The target is a resolvase/invertase-type recombinase catalytic domain-containing protein, and the binder is a minibinder of 69 residues.

Target sequence: MDDEVITEQRPVAFPKVFGYLRYAAGGPARHAALVDCLAEYCRQHELTLCGVFTDRQAAMAVHSPAFVGLLDALELPDTYSAVVPALSHLGPKRLVPERMRQIAEKGTRLIVIRSTGMSAPPTRSGHAKPHHHPGGA

Starting binder sequence: MVEVEVTAPVGSVVYLFLTDDTVIQVDFEGDDTETVEVPEDTFDPERRYTYVFADDGEVKRYPATVREV

Modelled complex:
């Protein structure tokens, strides 16, 4: 109804992504801040954050409950990407390559917010401040 | 919002895949029954829900009991 009558912007849905986090010893406050980081990134980049999978285990194996859950979500139709704050959230360095491969096998991307390949988030389309006042342009 | 009761063993996790393509993680840390609130039209009682359990580096899935309360 709404997507057809009121919200029928063509196309309406921003690309769907699922977040993935390791639950570090920082506790609930750090976890909430990381969820907020994912949500803010998705808001700024017009992505729909459909859920966050939190791995509460030390990553001893490629498959953990959270990673298996992520893979299931990535099989859903129209899933665009997984998103992490940094590659360290996919696990220890020895597991990261295989986890990345399995994510790619689902036909989805992996967004790494703080990766060197994505080092400069688009700061609002690179609009330089007007030449005005402080900072020029 | 409706309440959904989820039952699974302590130490496991259930990922509630909702009909709007969102997912809620439900951890079972101290009780084998947890209640979560979900948007009214997003819970499908016909959908198969599973709990996920890690055992010695291996992840297994089992049917979870999920019901609207």
């Amino acid at each position: 109804m709404d997507d057809e009558v009121i919200t029928e912007q063509r196309p309406v849905a921003f690309p769907k992504v699922f977040g993935y986090l390791r639950y570090a010893a920082g506790g609930p406050a750090r976890h909430a801040a990381l969820v907020d980081c994912l949500a803010e990134y998705c808001r700024q980049h017009e992505l729909t954050l459909c859920g966050v999978f939190t791995d509460r285990q030390a990553a001893m194996a490629v498959h953990s409950p959270a990673f298996v859950g992520l893979l299931d979500a990535l099989e859903l139709p129209d899933t665009y990407s997984a998103v992490v704050p940094a590659l360290s959230h996919l696990g220890p360095k020895r597991l990261v390559p295989e986890r990345m491969r399995q994510i790619a096998e689902k036909g989805t991307r992996l967004i790494v917010i703080r990766s060197t390949g994505m080092s400069a988030p688009p700061t609002r389309s690179g609009h330089a401040k007007p030449h005005h006042h402080p900072g020029g342009a | 919002m409706v309440e959904v009761e989820v039952t699974a063993p302590v130490g496991s996790v259930v990922y509630l895949f909702l009909t709007d393509d969102t997912v809620i993680q439900v951890d079972f840390e101290g009780d084998d029954t947890e209640t979560v609130e979900v948007p009214e039209d997003t819970f499908d009682p016909e959908r198969r829900y599973t709990y996920v359990f890690a055992d010695d580096g291996e992840v297994k899935r089992y049917p979870a009991t999920v019901r609207e309360v």

Every structure and every binding outcome described here is calculated; none has been measured.

**Round 1: p.Val13Lys/p.Val23Gln**

The first round puts two polar side chains on neighbouring strands of the binder, p.Val13Lys on strand 2 and p.Val23Gln on strand 3. The pair scores far below the starting design in the predictions, so the starting design is kept. In that design, the binder's Val13 only grazes the target's Pro65, whereas Val23 is well engaged: its side chain packs against the target's Phe18 and Phe53, and its backbone pairs with the backbone of Cys50. With both swaps in place, the model no longer places the binder with any confidence, so there are no new contacts to read. A likely reason is that polar groups are a poor match for the two phenylalanines, though the round cannot say which swap does more harm.

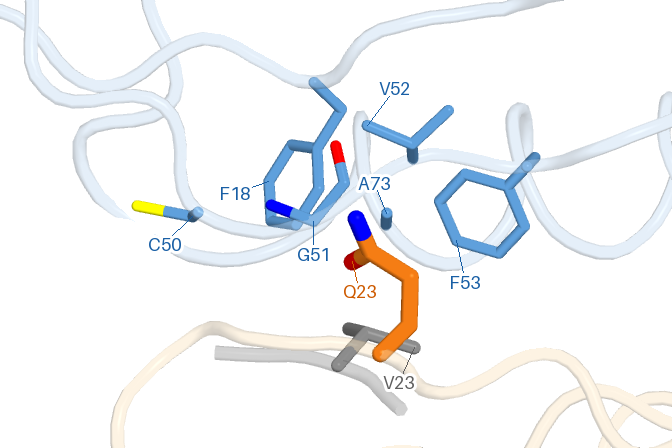
Close-up of p.Val23Gln, laid onto the earlier design's pose, with the old side chain in gray, the new one in orange and the target's Phe18, Cys50, Gly51, Val52, Phe53 and Ala73 in blue. These views use one predicted model apiece and draw its polar contacts as dashes; only those that persist from model to model count as bonds in the text.

**Round 2: p.Val23Glu/p.Ala54Leu**

Here p.Val23Glu brings a negative charge to strand 3, and p.Ala54Leu enlarges a small side chain on strand 5. Together they score far below the best design so far, which remains the starting design. Before the change, the binder's Val23 packs on the target's Phe18 and Phe53, and its Ala54 rests on Pro65. Afterwards the predicted placement is again too uncertain to interpret. The charge at position 23 probably suits the aromatic surroundings badly, but the larger residue at 54 changes at the same time and may share the blame.

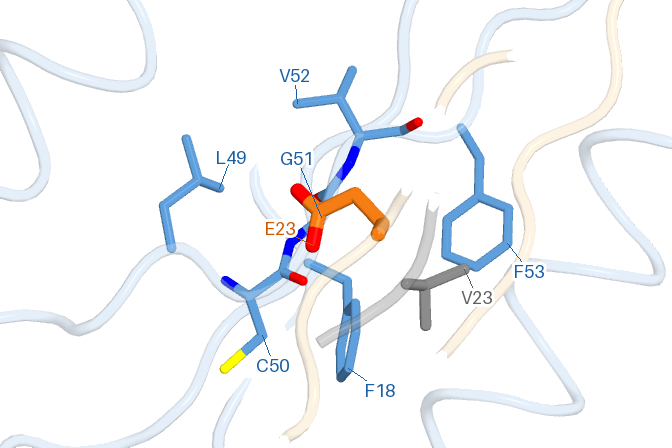
Close-up of p.Val23Glu, laid onto the earlier design's pose, with the target's Phe18, Leu49, Cys50, Gly51, Val52 and Phe53.

**Round 3: p.Val23Met/p.Val52Ile**

This round keeps both positions nonpolar while lengthening the side chains: p.Val23Met on strand 3 and p.Val52Ile on strand 5. The double swap scores far above the starting design and becomes the best design so far. Met23 keeps the backbone pairing with the target's Cys50 and the packing on Phe53. It gives up Phe18 but reaches Gly51 and Val52. Ile52 stays on the target's Pro65, as valine did, and the binder's Phe17 now also touches Phe18. The longer, flexible methionine perhaps covers this stretch of the target more fully, although the gain belongs to the pair and cannot be divided between them.

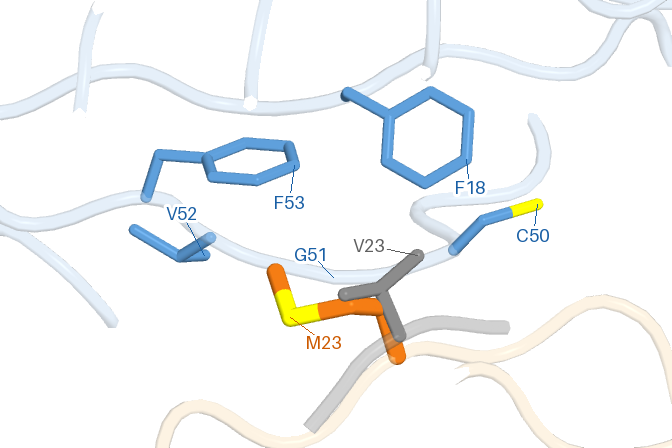
Close-up of p.Val23Met with the target's Phe18, Cys50, Gly51, Val52 and Phe53.

**Round 4: p.Asp21Arg/p.Gln25Lys/p.Arg61Met**

Three polar or charged positions change at once: p.Asp21Arg and p.Gln25Lys on strand 3, and p.Arg61Met on strand 6. The triple scores far below the best design so far, which carries on unchanged. In that design, the binder's Asp21 forms a salt bridge with the target's Lys16, Gln25 uses its side chain to hydrogen-bond the backbone of Thr54, and Arg61 pairs with Asp72. No reliable pose comes out for the variant. The plainest suspect is charge, since Arg21 would set positive against positive at Lys16, but three swaps together leave the cause open.

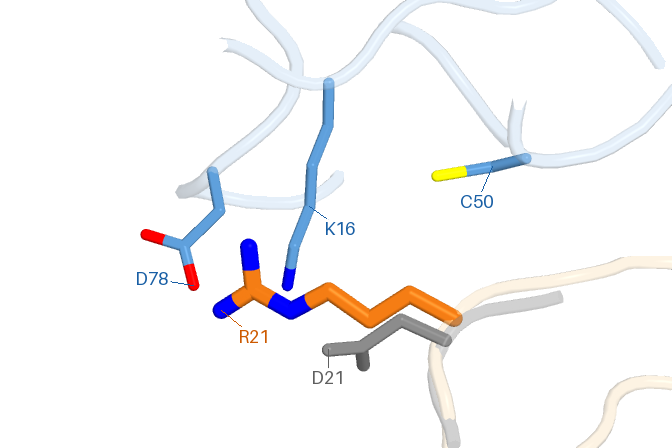
Close-up of p.Asp21Arg, laid onto the earlier design's pose, with the target's Lys16, Cys50 and Asp78.

**Round 5: p.Phe17Pro/p.Ile52Leu**

On strand 2 the swap is p.Phe17Pro, and on strand 5 it is p.Ile52Leu. Predicted binding falls far below that of the best design so far, and neither swap is kept. The binder's Phe17 had packed on the target's Phe18, Phe53, Ala73 and Leu76; Pro17 holds none of them steadily. Leu52, by contrast, stays on Pro65 and adds Val68, while Met23 loses its contact with the target's Val52. The loss of a large aromatic side chain from a nonpolar patch is the likelier explanation, as the contacts at position 52 do not shrink.

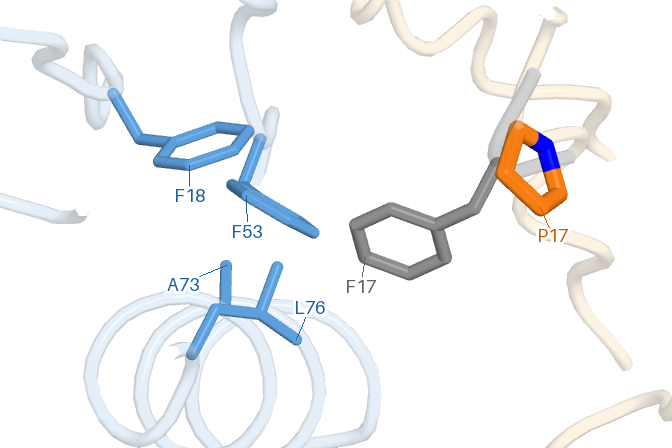
Close-up of p.Phe17Pro with the target's Phe18, Phe53, Ala73 and Leu76.

**Round 6: p.Tyr15Phe**

A single swap, p.Tyr15Phe on strand 2, removes one hydroxyl group and leaves the ring. It scores above the best design so far and takes its place. Tyr15 had packed on the target's Phe53, Pro65, Ala66 and Gly69, and its side chain had hydrogen-bonded the backbone of Pro65 and Ala66. Phe15 keeps all four packing contacts and loses the hydrogen bonds; elsewhere, the binder's Phe17 lets go of Phe18. One reading is that a purely nonpolar ring suits this mostly nonpolar spot, and that the hydrogen bonds are worth less than they appear.

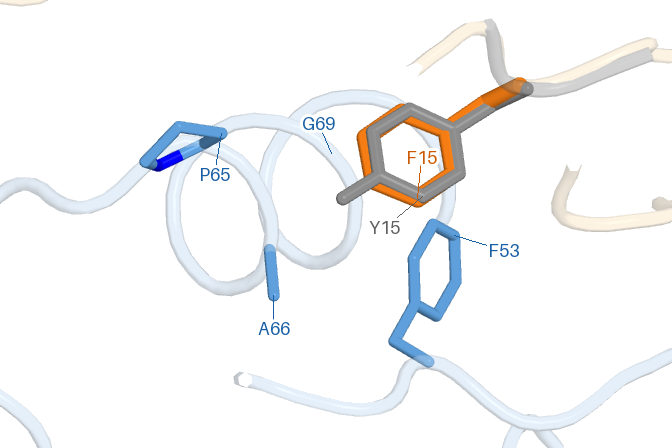
Close-up of p.Tyr15Phe with the target's Phe53, Pro65, Ala66 and Gly69.

**Round 7: p.Thr22Ser/p.Ile52Tyr/p.Phe53Ile**

The swaps are p.Thr22Ser on strand 3, with p.Ile52Tyr and p.Phe53Ile side by side on strand 5. As a set they score above the best design so far and are carried forward. The largest change in contacts is at position 52: Ile52 touched only the target's Pro65, while Tyr52 spreads over Pro65, Val68, Gly69 and Asp72 and hydrogen-bonds Asp72. Ser22 merely grazes Cys50, where threonine had packed, and the binder's residue 53 stays at the margin of Pro65 in either form. There are costs too, as Phe15 loses Ala66, and Phe17 gives up Phe53 and Asp72 while regaining Phe18. Tyrosine's size and polar tip may account for the gain, but no variant tests it alone.

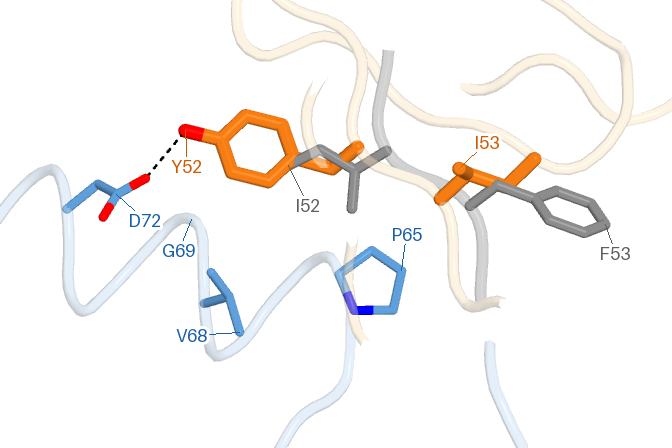
Close-up of p.Ile52Tyr and p.Phe53Ile with the target's Pro65, Val68, Gly69 and Asp72.

**Round 8: p.Val59Glu**

One swap on strand 6, p.Val59Glu, replaces a nonpolar side chain with a charged one. The result scores far below the best design so far, so Val59 stays. That valine packs on the target's His63, Ser64, Pro65 and Val68, and Glu59 does no more than brush His63. Phe15 recovers Ala66 and Phe17 recovers Phe53, yet Tyr52 loses its packing on Asp72. Since this swap stands alone, the predicted drop can be assigned to it, probably because a charge is poorly accommodated beside Pro65 and Val68.

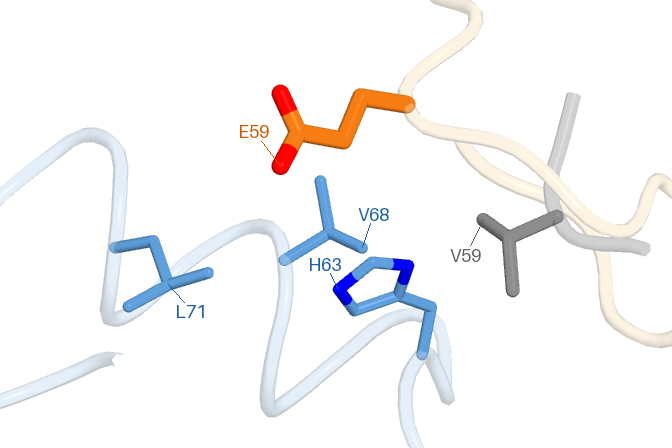
Close-up of p.Val59Glu, with the old binder laid onto the new pose and the target's His63, Val68 and Leu71 drawn.

**Round 9: p.Asp21Gly**

With p.Asp21Gly, strand 3 loses a charged side chain altogether. The variant scores level with the best design so far, and the aspartate is retained. Asp21 packs on the target's Lys16 and forms a salt bridge with it; Gly21 has only a faint contact with Cys50. Losing a salt bridge at no predicted cost suggests that this one contributes little, perhaps because charged groups like these are also comfortable in water.

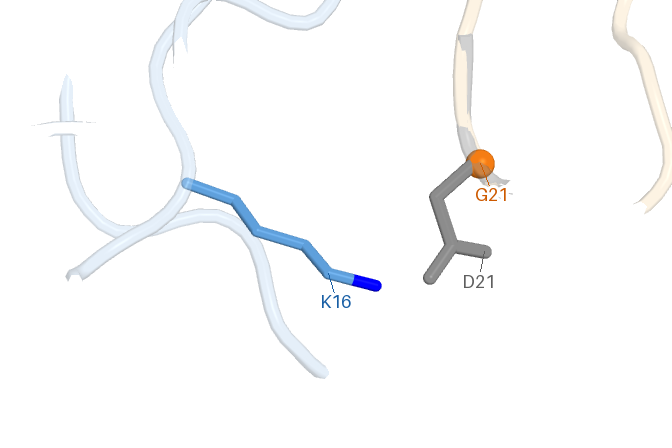
Close-up of p.Asp21Gly with the target's Lys16.

**Round 10: p.Ser22Ile/p.Arg61Lys**

The pair here is p.Ser22Ile on strand 3 and p.Arg61Lys on strand 6. Its score matches that of the best design so far, which is not replaced. Ile22 touches the target's Cys50 as lightly as serine did, and Lys61 preserves the salt bridge with Asp72. Asp21 loses its packing on Lys16, and Tyr52 its packing on Asp72. The flat result fits a swap at 61 that conserves the positive charge, next to one at 22 that hardly meets the target.

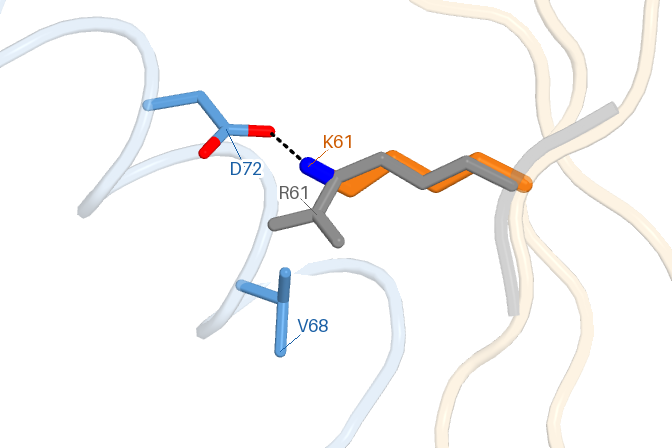
Close-up of p.Arg61Lys with the target's Val68 and Asp72.

**Round 11: p.Gly11Pro/p.Asp21Glu**

Strand 2 takes p.Gly11Pro and strand 3 takes p.Asp21Glu. In the predictions the double swap is on a par with the best design so far, and the latter is kept. Position 11 has no steady contact with the target before or after. Glu21 still packs on the target's Lys16 and adds Thr48 and Cys50, but the salt bridge is no longer seen. More packing thus brings no predicted benefit, in keeping with a position of modest weight.

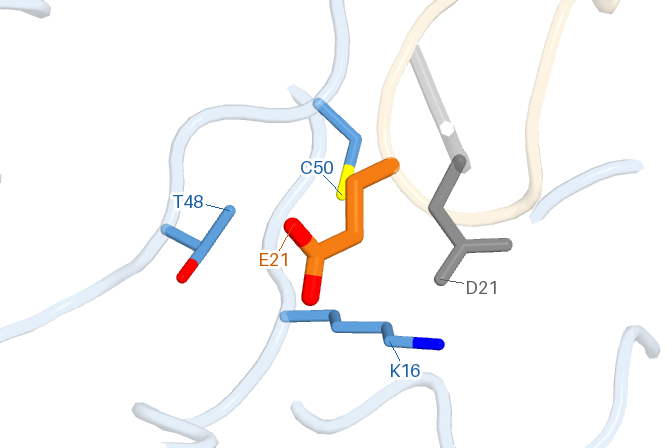
Close-up of p.Asp21Glu with the target's Lys16, Thr48 and Cys50.

**Round 12: p.Gly11Ala/p.Asp21Asn/p.Arg61Leu**

This triple combines p.Gly11Ala on strand 2, p.Asp21Asn on strand 3 and p.Arg61Leu on strand 6. It scores below the best design so far and is set aside. Ala11 meets nothing on the target, just like glycine. Asn21 has slight contacts with Lys16, Phe18, Cys50 and Asp78 in place of the salt bridge, and Leu61 drops the pairing with Asp72 entirely. Phe17 gains Phe53, while Tyr52 no longer packs on Asp72. The lost charge at 61 is a reasonable candidate for the decline, though the round does not isolate it.

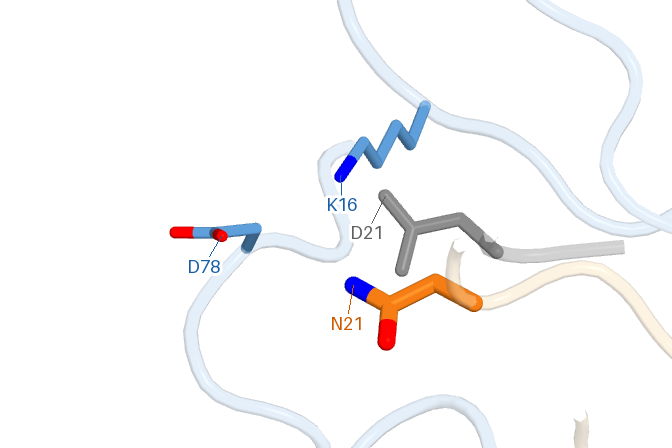
Close-up of p.Asp21Asn with the target's Lys16 and Asp78.

**Round 13: p.Ala54His**

On strand 5, p.Ala54His exchanges a small side chain for a larger, polar ring. Predicted binding is about equal to that of the best design so far, and alanine remains. Both residues pack on the target's Pro65 and on nothing else. With the contact unchanged, an unchanged score is unsurprising, and the position seems to tolerate some extra bulk.

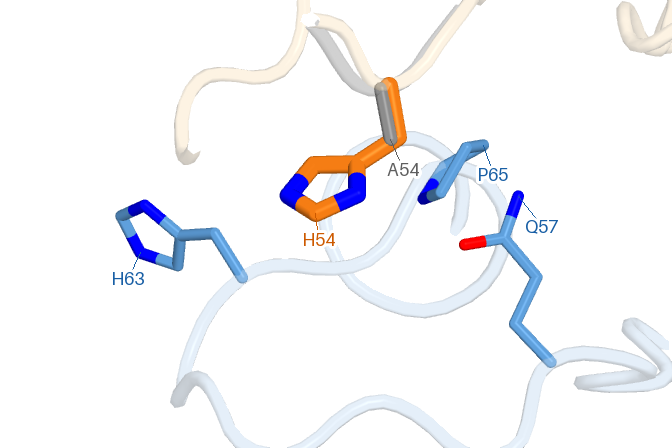
Close-up of p.Ala54His with the target's Gln57, His63 and Pro65.

**Round 14: p.Ser22Met**

The swap p.Ser22Met places a long nonpolar side chain on strand 3. It neither gains nor loses appreciably against the best design so far, and serine is kept. Met22, like Ser22, just grazes the target's Cys50. Nearby, the backbone of the binder's Asp20 picks up a hydrogen bond to Lys16, and Asp21 packs on Thr48. The added length probably finds no surface to cover here.

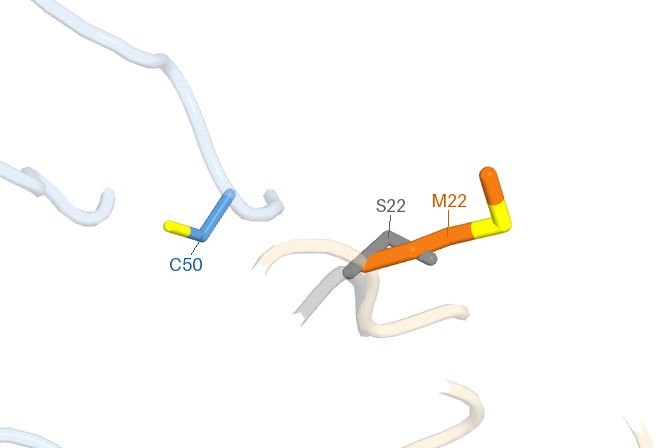
Close-up of p.Ser22Met with the target's Cys50.

**Round 15: p.Met23Val/p.Arg61Trp**

In this round p.Met23Val returns strand 3 to its original residue, and p.Arg61Trp puts a large aromatic on strand 6. The two together score below the best design so far and are not adopted. Val23 packs on the target's Phe18 and Phe53 and keeps the backbone pairing with Cys50, but loses Gly51 and Val52. Trp61 finds no steady partner, so the salt bridge with Asp72 disappears. Phe17 also loses Phe18, and Tyr52 its packing on Asp72. Either the shorter side chain or the missing charge could be responsible.

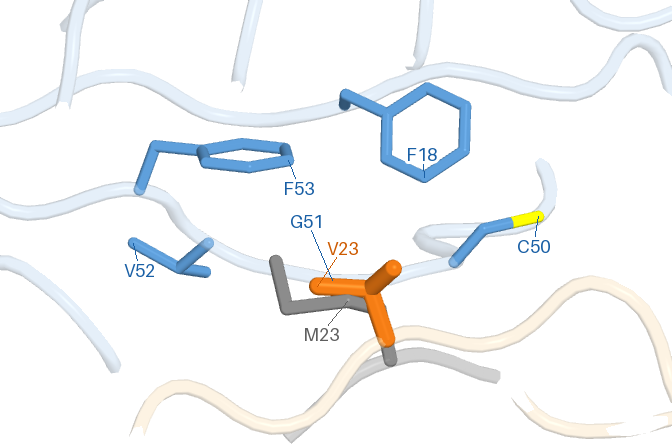
Close-up of p.Met23Val with the target's Phe18, Cys50, Gly51, Val52 and Phe53.

**Round 16: p.Glu29Gln**

In a loop of the binder, p.Glu29Gln removes a negative charge and changes little in size. The variant scores about the same as the best design so far, which stands. Glu29 forms a salt bridge with the target's Arg56, and Gln29 only skims that residue. Asp27 also pairs with Arg56 in the best design, which may be why the second charge is not missed.

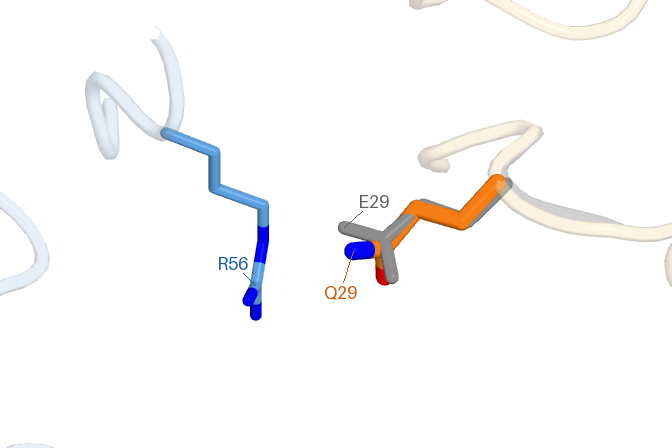
Close-up of p.Glu29Gln with the target's Arg56.

**Round 17: p.Asp21Gln/p.Asp27Gln/p.Tyr52His**

Two aspartates on strand 3 become neutral through p.Asp21Gln and p.Asp27Gln, and strand 5 takes p.Tyr52His. The triple scores below the best design so far and is dropped. Gln21 packs on the target's Lys16 and Asp78, and Gln27 on Arg56, both without a salt bridge. His52 holds Pro65 and Val68 but loses Gly69 and all contact with Asp72, while Phe15 regains Ala66. The smaller reach of histidine and the lost charge at 27 are both plausible causes, and they cannot be separated.

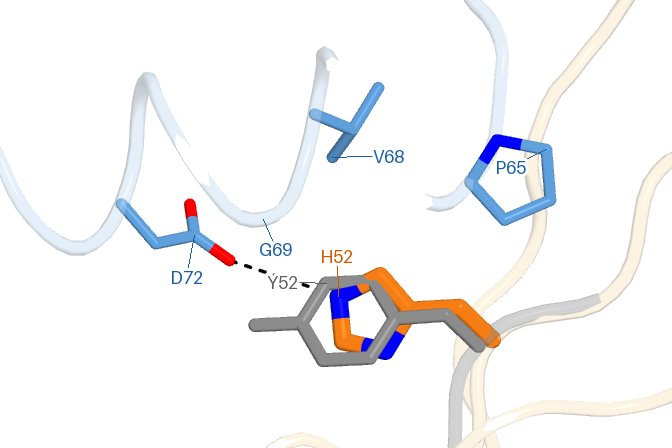
Close-up of p.Tyr52His with the target's Pro65, Val68, Gly69 and Asp72.

**Round 18: p.Phe15Asp/p.Asp21Ala/p.Met23Leu**

The swaps are p.Phe15Asp on strand 2, with p.Asp21Ala and p.Met23Leu on strand 3. The combination scores far below the best design so far and is rejected. Asp15 retains the target's Phe53 but loses Pro65 and Gly69. Ala21 barely meets Lys16 and Cys50, whereas Leu23 keeps the backbone pairing, Gly51 and Phe53, and trades Val52 for Phe18. New contacts appear elsewhere: Gly11's backbone hydrogen-bonds Gln57, Val13 packs on Pro65, and Gln25 packs on Phe53. They do not rescue the score. A charge in place of the ring at 15 is the likeliest culprit, though not a proven one.

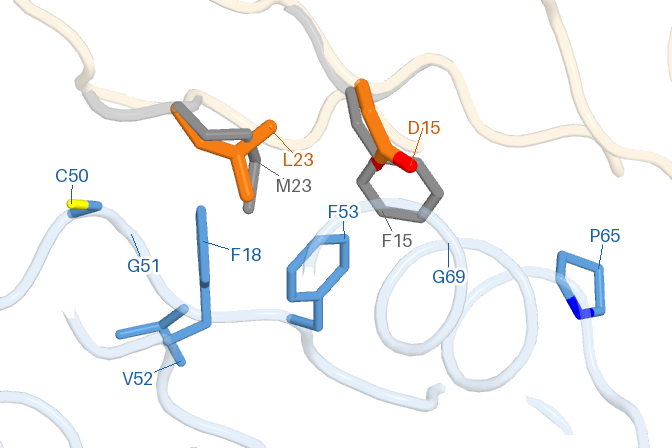
Close-up of p.Met23Leu and p.Phe15Asp with the target's Phe18, Cys50, Gly51, Val52, Phe53, Pro65 and Gly69.

**The best design overall**

The best design overall is the one adopted in Round 7. It differs from the starting design by p.Tyr15Phe/p.Thr22Ser/p.Val23Met/p.Val52Tyr/p.Phe53Ile, and its predicted binding is far better, with a confidently modelled interface.

Final binder sequence: MVEVEVTAPVGSVVFLFLTDDSMIQVDFEGDDTETVEVPEDTFDPERRYTYYIADDGEVKRYPATVREV

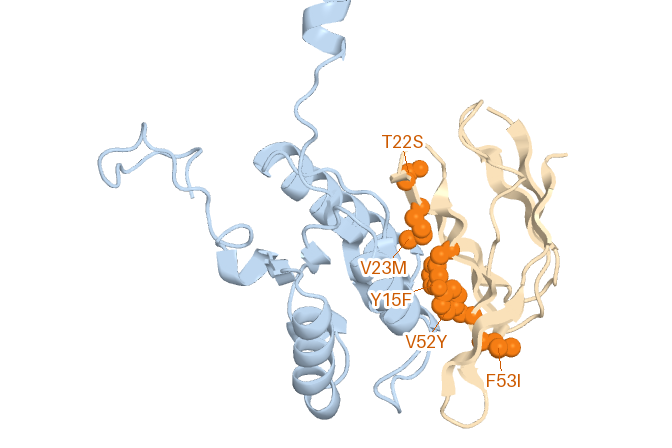
The whole final complex, with the target in pale blue, the binder in pale orange and the side chains that differ from the starting design shown as orange spheres.

**What this target wants from a binder**

The predictions favor a nonpolar core in the binder, set against the target's Phe18, Phe53, Pro65, Val68, Ala73 and Leu76. Position 59 gives the clearest lesson: it needs a nonpolar side chain such as valine, and a charge there is costly on its own. Position 15 favors a plain aromatic ring, with phenylalanine predicted to be better than tyrosine. Position 17 also appears to need its phenylalanine, and position 23 a nonpolar residue, with methionine the best supported; the evidence at both comes from combined swaps. At position 52, a tyrosine that reaches from Pro65 to Asp72 looks favorable, with the same reservation.

Charge matters more selectively around this core. A positive residue at 61, facing the target's Asp72, is worth keeping: lysine serves as well as arginine, while every variant with a neutral residue there scores lower, always alongside other swaps. Asp21 and Glu29 can each lose their salt bridge without a predicted penalty, so such pairings are a weak place to look for gains. Asp27 and Gln25 are best left alone, since they change only within losing combinations. Positions 22 and 54 accept several side chains but return little for them. Above all, the predictions advise against placing polar or charged groups where the binder meets the target's nonpolar surface.